# Design review: a minibinder against a bacterial four helix bundle

The binder covered a helical surface of a bacterial four helix bundle protein, where acidic side chains gave way to a threonine, a phenylalanine and several basic residues. All structures and binding changes came from a computational model, and none was measured.

Target sequence: MKQQPYHKILAWQEANKFVIEVYRKTELFPKQEMFGITSQLRRAALSIPANIVEGRAKQSQKDFVRYLNIAEGSSKECAFFLEISHSLGFLDEKTYDFLEDIRTRADFLLRKYKQSITSPE

Starting binder, 69 residues: QHEGREMSINVSEFPEEVRKAVVAELQANGLDAYLTEDDRGILAAVRNPTGEDRDTAYEIHDKFAAENQ

Folding the sequences together gives this model.
Amino acid sequence: MKQQPYHKILAWQEANKFVIEVYRKTELFPKQEMFGITSQLRRAALSIPANIVEGRAKQSQKDFVRYLNIAEGSSKECAFFLEISHSLGFLDEKTYDFLEDIRTRADFLLRKYKQSITSPE
Amino acid sequence: QHEGREMSINVSEFPEEVRKAVVAELQANGLDAYLTEDDRGILAAVRNPTGEDRDTAYEIHDKFAAENQ
């Protein structure tokens, strides 16, 4: 098992968990949504941990923070897609709340991570 | 009919006394919190949380997690 440096980042861990659960909970979405909301939600979810990883590879703190801001933006996209999926009946209330708990926990951890980078105290 | 949203934090890994303390602290901060259990485990649930309430709940959880390592 090869461990990567970003595996220790709590925000990444929770965002990764979110991606996995998004894939699991969208498996039974209507097939006509394969290139619709299913693909859009999965793309936005993948973008969260991907941008944490990409940002960490940057040489400057400014570029690093820029990628973390992109990750936060993708999380907000997910919030919208989850809301619409729930409104359309693709997610029941329990599943919607479950995914939102993971997403909002990841957001919280991401904000704390950004603070740790920009406020070295 | 339940129009409010809920948030939940899994507290299964905490000792029983700590789970109760987490919920008490949430309530002391004005959150409508209670203990419940489902197929995920034992949860500290909060009814109708705002975004600020969610942040407060996560701060409280993480405080207890750090204190009980």
């Amino acid at each position: 098992m090869k461990q990567q440096p970003y595996h220790k980042i709590l925000a990444w861990q929770e965002a990764n968990k979110f991606v996995i659960e998004v894939y699991r909970k969208t498996e039974l979405f209507p097939k006509q949504e394969m290139f619709g909301i299913t693909s859009q939600l999965r793309r936005a979810a993948l973008s969260i941990p991907a941008n944490i990883v990409e940002g960490r590879a940057k040489q400057s703190q400014k570029d690093f923070v820029r990628y973390l801001n992109i990750a936060e933006g993708s999380s907000k996209e997910c919030a919208f897609f989850l809301e619409i999926s729930h409104s359309l009946g693709f997610l029941d209330e329990k599943t919607y709340d479950f995914l939102e708990d993971i997403r909002t926990r990841a957001d919280f951890l991401l904000r704390k991570y950004k603070q740790s980078i920009t406020s070295p105290e | 009919q339940h129009e409010g949203r809920e948030m939940s934090i899994n507290v299964s890994e905490f000792p029983e006394e700590v789970r109760k303390a987490v919920v008490a602290e949430l309530q002391a901060n004005g959150l409508d919190a209670y203990l419940t259990e489902d197929d995920r485990g034992i949860l500290a649930a909060v009814r109708n949380p705002t975004g600020e309430d969610r942040d407060t709940a996560y701060e409280i959880h993480d405080k207890f997690a750090a204190e009980n390592q």

The binder's first strand and nearby loops lay along target residues E93 to D101, while its second helix covered T104 to R111. This design served as the first lead, and each candidate was built from the current lead and compared with it.

## 1. Positions 6, 7 and 40

With E to A at position 6, M to I at position 7 and R to D at position 40, predicted binding fell sharply. Binder E6 and M7 had only grazed the target, while R40 had rested against target F98. The candidate could not be placed reliably, so the responsible change remained unknown.

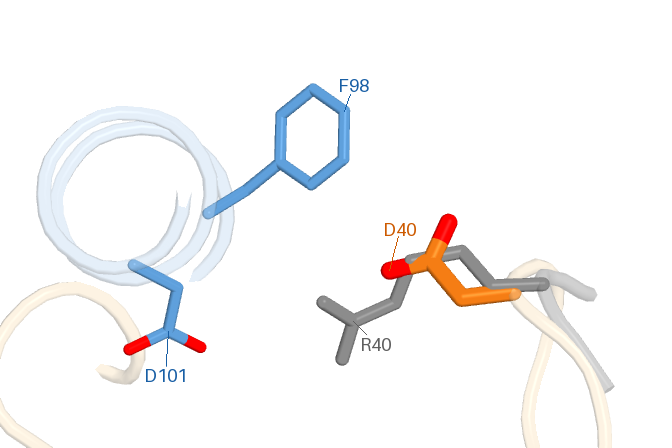
R to D at position 40 near target F98 and D101, with the candidate overlaid on the earlier pose (old side chain gray, new orange, target residues blue). The close-ups each come from a single predicted structure, whose polar contacts are dashed; the description keeps to bonds found in a majority of the models.

## 2. Positions 5, 6 and 40

Combining R to K at position 5, E to K at position 6 and R to D at position 40 gave a weaker predicted binder. Binder K5 lost the arginine's salt bridge to target E93, and D40 kept little contact with target F98. Either loss could have mattered, since position 6 stayed peripheral.

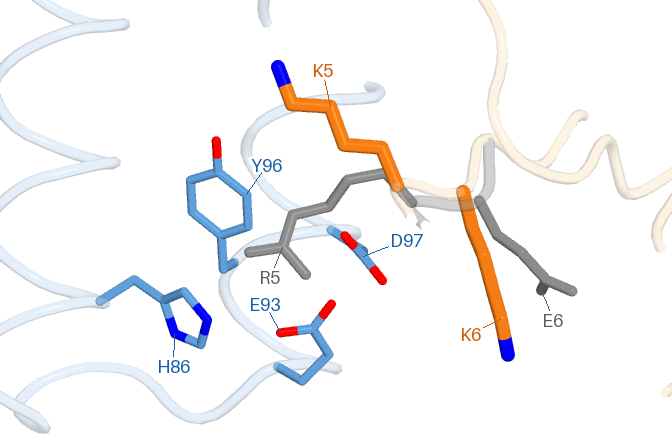
R to K at position 5 and E to K at position 6, with target H86, E93, Y96 and D97.

## 3. Positions 5 and 51

After R to Y at position 5 and G to S at position 51, binding was expected to increase, and the candidate became the current lead. Binder Y5 traded the E93 salt bridge for a hydrogen bond to target H86 and packing against H86, E93, Y96 and D97. This broader contact was a plausible cause, although S51, away from the target, might have helped indirectly.

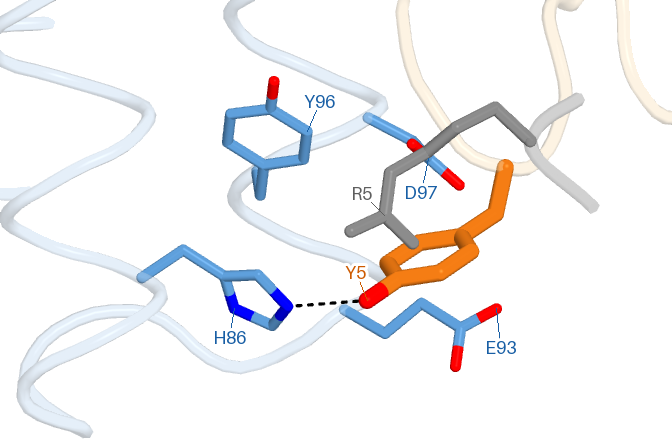
R to Y at position 5, with target H86, E93, Y96 and D97.

## 4. Positions 4, 7 and 55

Changing G to V at position 4, M to Y at position 7 and D to I at position 55 greatly reduced predicted binding. No dependable complex emerged. Isoleucine could not reproduce binder D55's salt bridge to target R111, but the other changes added bulk near target D97 and D101, and the effects could not be separated.

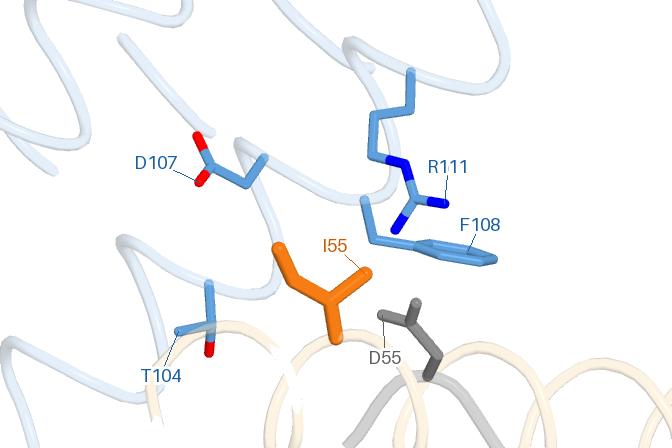
D to I at position 55, with target T104, D107, F108 and R111.

## 5. Positions 5 and 58

A candidate with Y to R at position 5 and Y to W at position 58 was predicted to bind worse than the current lead. Binder R5 formed salt bridges to target E93 and D97 but left H86. W58 still lay against target R105 and F108, without the tyrosine's hydrogen bonds to T104 and the D101 backbone. Binder E6 also lost a backbone hydrogen bond to D97, so the new charge pairs apparently did not cover the combined losses.

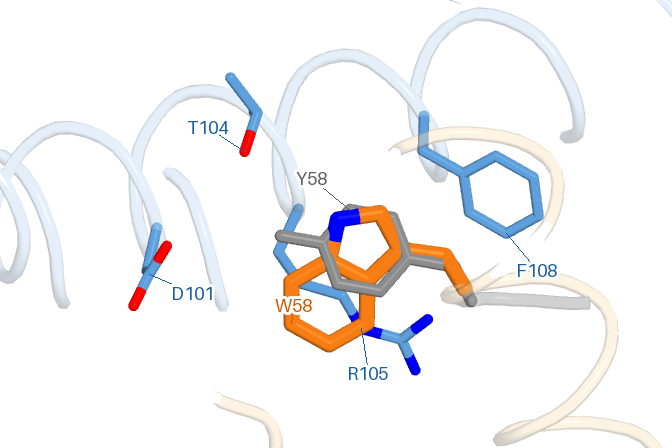
Y to W at position 58, with target D101, T104, R105 and F108.

## 6. Positions 8, 58 and 61

With S to H at position 8, Y to F at position 58 and H to D at position 61, modelled binding dropped steeply. The binding arrangement became uncertain. Phenylalanine lacked the hydroxyl that let binder Y58 hydrogen bond to the target, a possible cost. However, S8, whose backbone bonded to target D101, and H61, at the edge of target R105, had been replaced too.

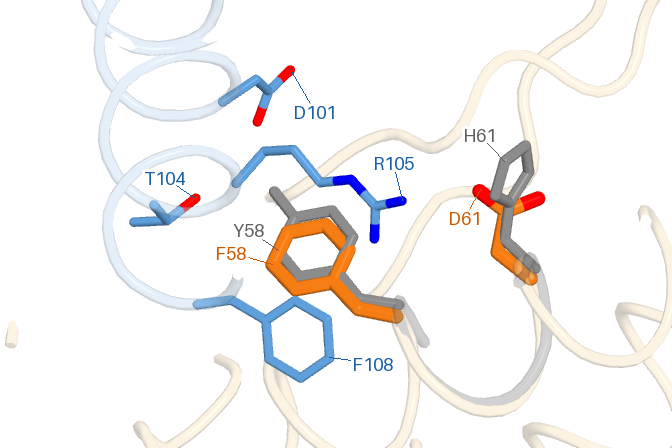
Y to F at position 58 and H to D at position 61, with target D101, T104, R105 and F108.

## 7. Positions 3 and 8

E to D at position 3 with S to N at position 8 made a weaker binder in the model. Neither residue at position 3 held a lasting contact, and binder N8 kept the backbone hydrogen bond to target D101. The contacts did not explain the decline.

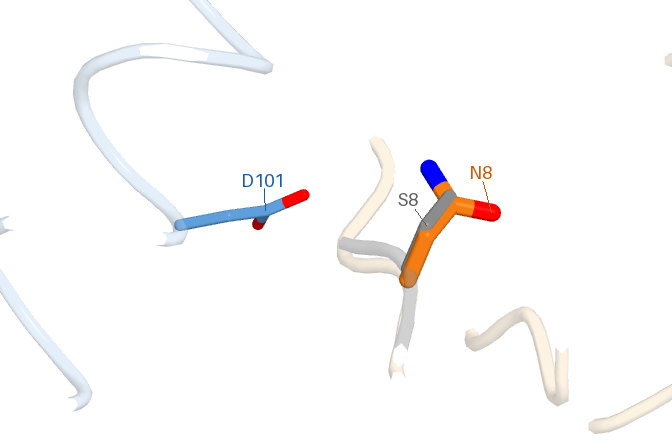
S to N at position 8, with target D101.

## 8. Positions 5, 54 and 62

After Y to E at position 5, R to Y at position 54 and D to E at position 62, binding was expected to decrease greatly. The model found no trustworthy placement. Binder E5 would have brought negative charge toward target E93 and D97, making repulsion a reasonable suspect. The other changes altered the binder's salt bridge partners for target D101 and R105.

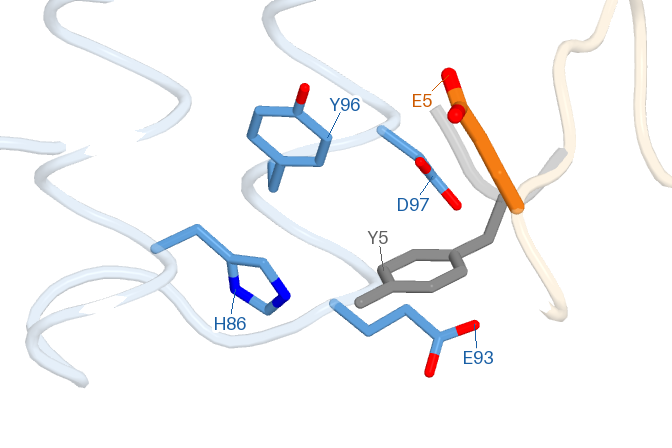
Y to E at position 5 near target H86, E93, Y96 and D97, with the candidate overlaid on the earlier pose.

## 9. Positions 5 and 6

Together, Y to R at position 5 and E to I at position 6 boosted predicted binding, and this candidate became the current lead. Binder R5 again paired with target E93 and D97, and binder D39 gained a salt bridge to target K94. I6 only brushed D97 and D101, without the backbone hydrogen bond E6 had made. Since R5 had also appeared in the weaker candidate 5, removing a negative charge beside these aspartates may have contributed, though the two candidates differed at position 58 as well.

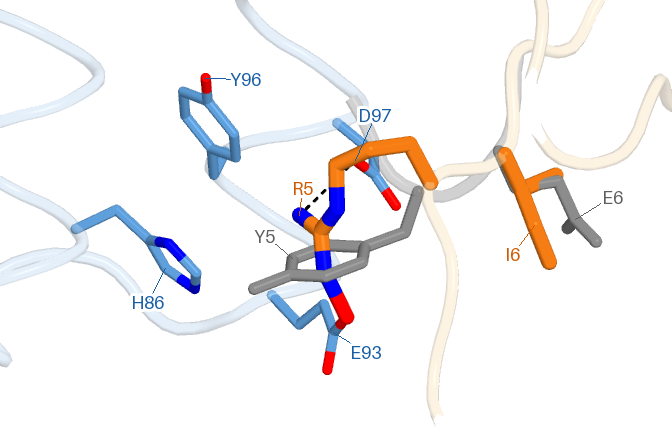
Y to R at position 5 and E to I at position 6, with target H86, E93, Y96 and D97.

## 10. Positions 3 and 5

Against the current lead, E to Q at position 3 with R to K at position 5 was predicted to bind worse. Binder Q3 just reached target Y96, while K5 made neither of the arginine's salt bridges, and the link from binder D39 to target K94 disappeared. Charge alone seemed insufficient, perhaps because arginine's broad guanidinium group spans two carboxylates more readily than lysine's amine.

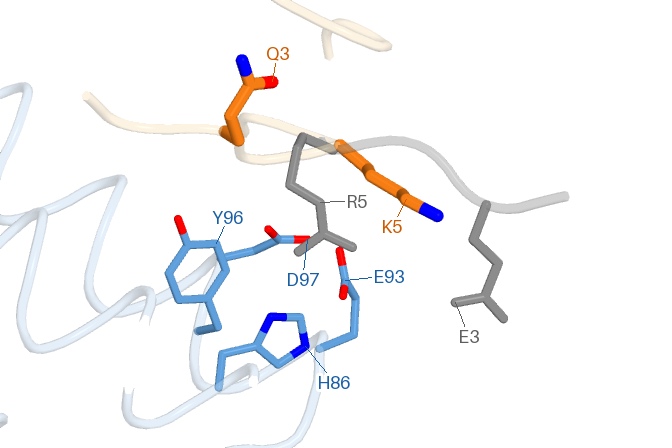
R to K at position 5 and E to Q at position 3, with target H86, E93, Y96 and D97.

## 11. Positions 2, 54 and 58

With H to N at position 2, R to S at position 54 and Y to W at position 58, predicted binding rose, making this the current lead. Binder N2 lightly met target Y96 and E100. S54 stayed against target T104 but gave up the arginine's hydrogen bond to it and salt bridge to D101. W58 hydrogen bonded to T104 and covered T104, R105 and F108.

Binder R5 meanwhile left target E93, paired with D101, lay against E100 and bonded to the D97 backbone. Binder D39 and R40 lost their hold on target K94 and F98. The smaller S54 may have freed D101 for R5 and let W58 settle differently than in candidate 5, but no change was tested alone.

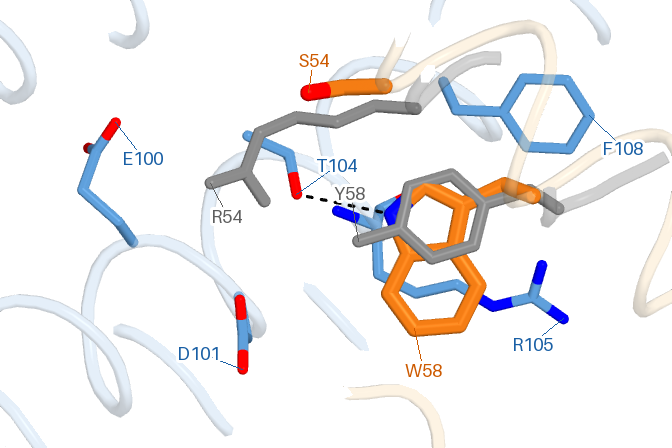
Y to W at position 58 and R to S at position 54, with target E100, D101, T104, R105 and F108.

## 12. Positions 5, 8 and 58

R to N at position 5, S to R at position 8 and W to F at position 58 produced a much weaker predicted binder. Binder N5 lost all of the arginine's contacts, and F58 kept its packing but could not hydrogen bond to target T104. The binder moved, loosening I6 and S54 from the target. New salt bridges from binder R8, D39 and R40 to target D97, K94 and D101, respectively, apparently did not compensate.

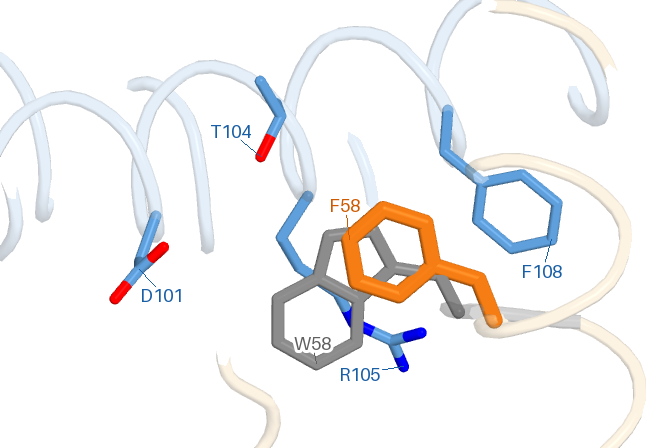
W to F at position 58, with target D101, T104, R105 and F108.

## 13. Positions 5 and 8

With only R to N at position 5 and S to R at position 8, binding was expected to fall far below the current lead. This pair therefore sufficed for a large loss even with W58 present. Binder R8 paired with target D97 and kept its backbone bond to D101, but the short, neutral N5 merely skimmed the acidic patch. Either R8 could not stand in for R5, or its bulk carried a cost of its own.

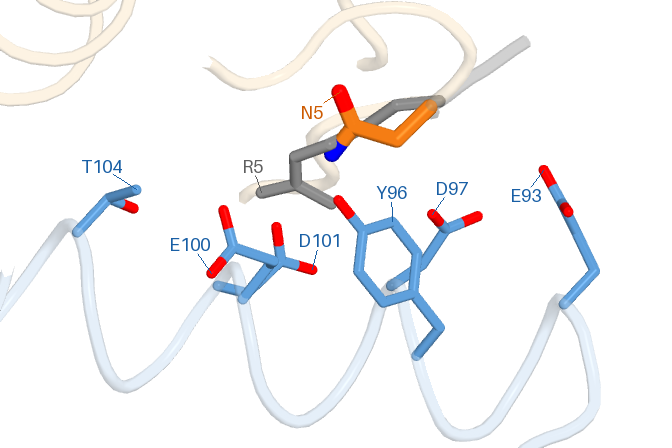
R to N at position 5, with target E93, Y96, D97, E100, D101 and T104.

## 14. Positions 6 and 39

I to L at position 6 with D to E at position 39 left predicted binding about level, and neither was carried forward. Binder L6 preserved the backbone hydrogen bond that I6 made to target D97 in the current lead. The longer E39 formed a salt bridge to target K94 without evident benefit, possibly because surface charge pairs compete with water.

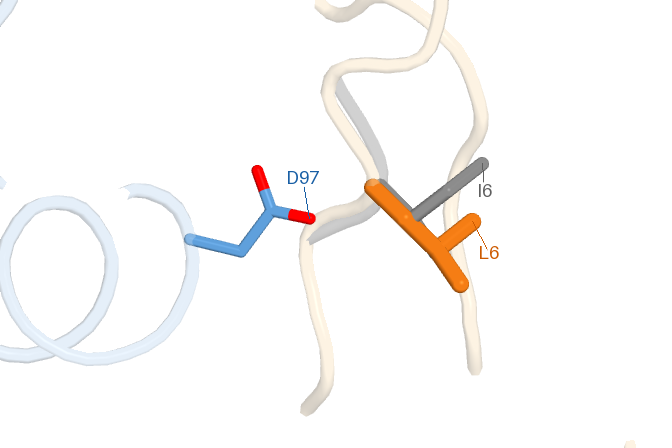
I to L at position 6, with target D97.

## 15. Positions 2 and 55

A candidate with N to R at position 2 and D to G at position 55 was predicted to bind about as well as the current lead, which was retained. Binder R2 made no lasting contact, while G55 lost the salt bridge to target R111 and most contact with F108. Those interactions looked dispensable here, which cautioned against blaming the lost salt bridge for candidate 4.

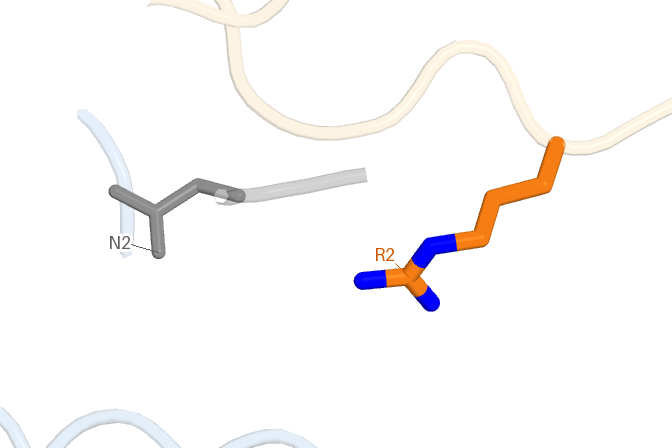
N to R at position 2, with the old binder overlaid on the new pose and no target residue close enough to draw.

## 16. Positions 5 and 39

With R to K at position 5 and D to R at position 39, modelled binding fell markedly, and the current lead stood. Binder K5 paired with target E100 in place of D97 and D101, which brought it near the like charge of target R103. Binder I6 lost its backbone bond to D97. R39 made no lasting contact and may have been repelled by target K94.

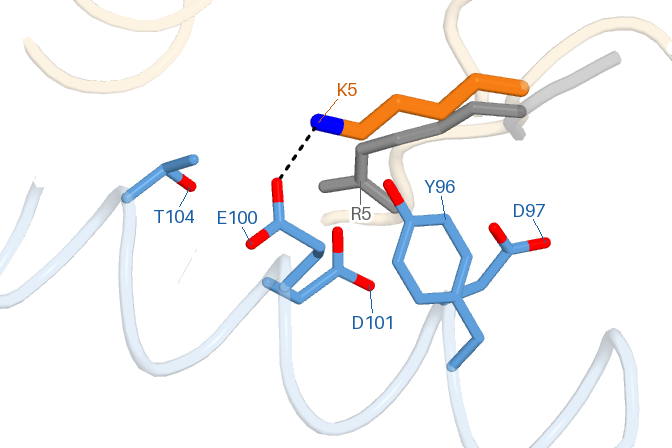
R to K at position 5, with target Y96, D97, E100, D101 and T104.

## The final design

Candidate 11 was the best overall, with a confidently modelled interface and far stronger predicted binding than the start. It carried H to N at position 2, E to I at position 6, G to S at position 51, R to S at position 54 and Y to W at position 58.

Final sequence: QNEGRIMSINVSEFPEEVRKAVVAELQANGLDAYLTEDDRGILAAVRNPTSEDSDTAWEIHDKFAAENQ

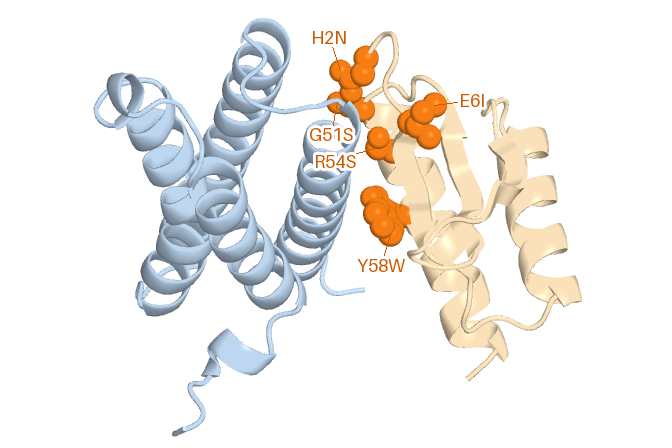
The final complex, with the target pale blue, the binder pale orange and side chains that differ from the start as orange spheres.

## What the target wanted

At the acidic patch around target D97, E100 and D101, the predictions favored arginine at binder position 5, with tyrosine an alternative in an earlier background. Every candidate with lysine, asparagine or glutamate there fared worse, though always alongside other changes. Positions 6 and 8 supplied backbone hydrogen bonds to D97 and D101. Isoleucine or leucine suited position 6, and no candidate with a residue larger than serine at position 8 matched its lead.

Over target T104, R105 and F108, the predictions favored an aromatic residue able to donate a hydrogen bond at binder position 58: tyrosine, or tryptophan accompanied by serine at position 54. Phenylalanine appeared only in much weaker candidates. Acidic binder residues D55, E59 and D62 met target R111, K112 and R105, respectively, although the D55 pairing seemed optional. Overall, the predictions argued against negative charge facing the acidic patch, and against giving up the contacts at positions 5 and 58 for extra salt bridges elsewhere.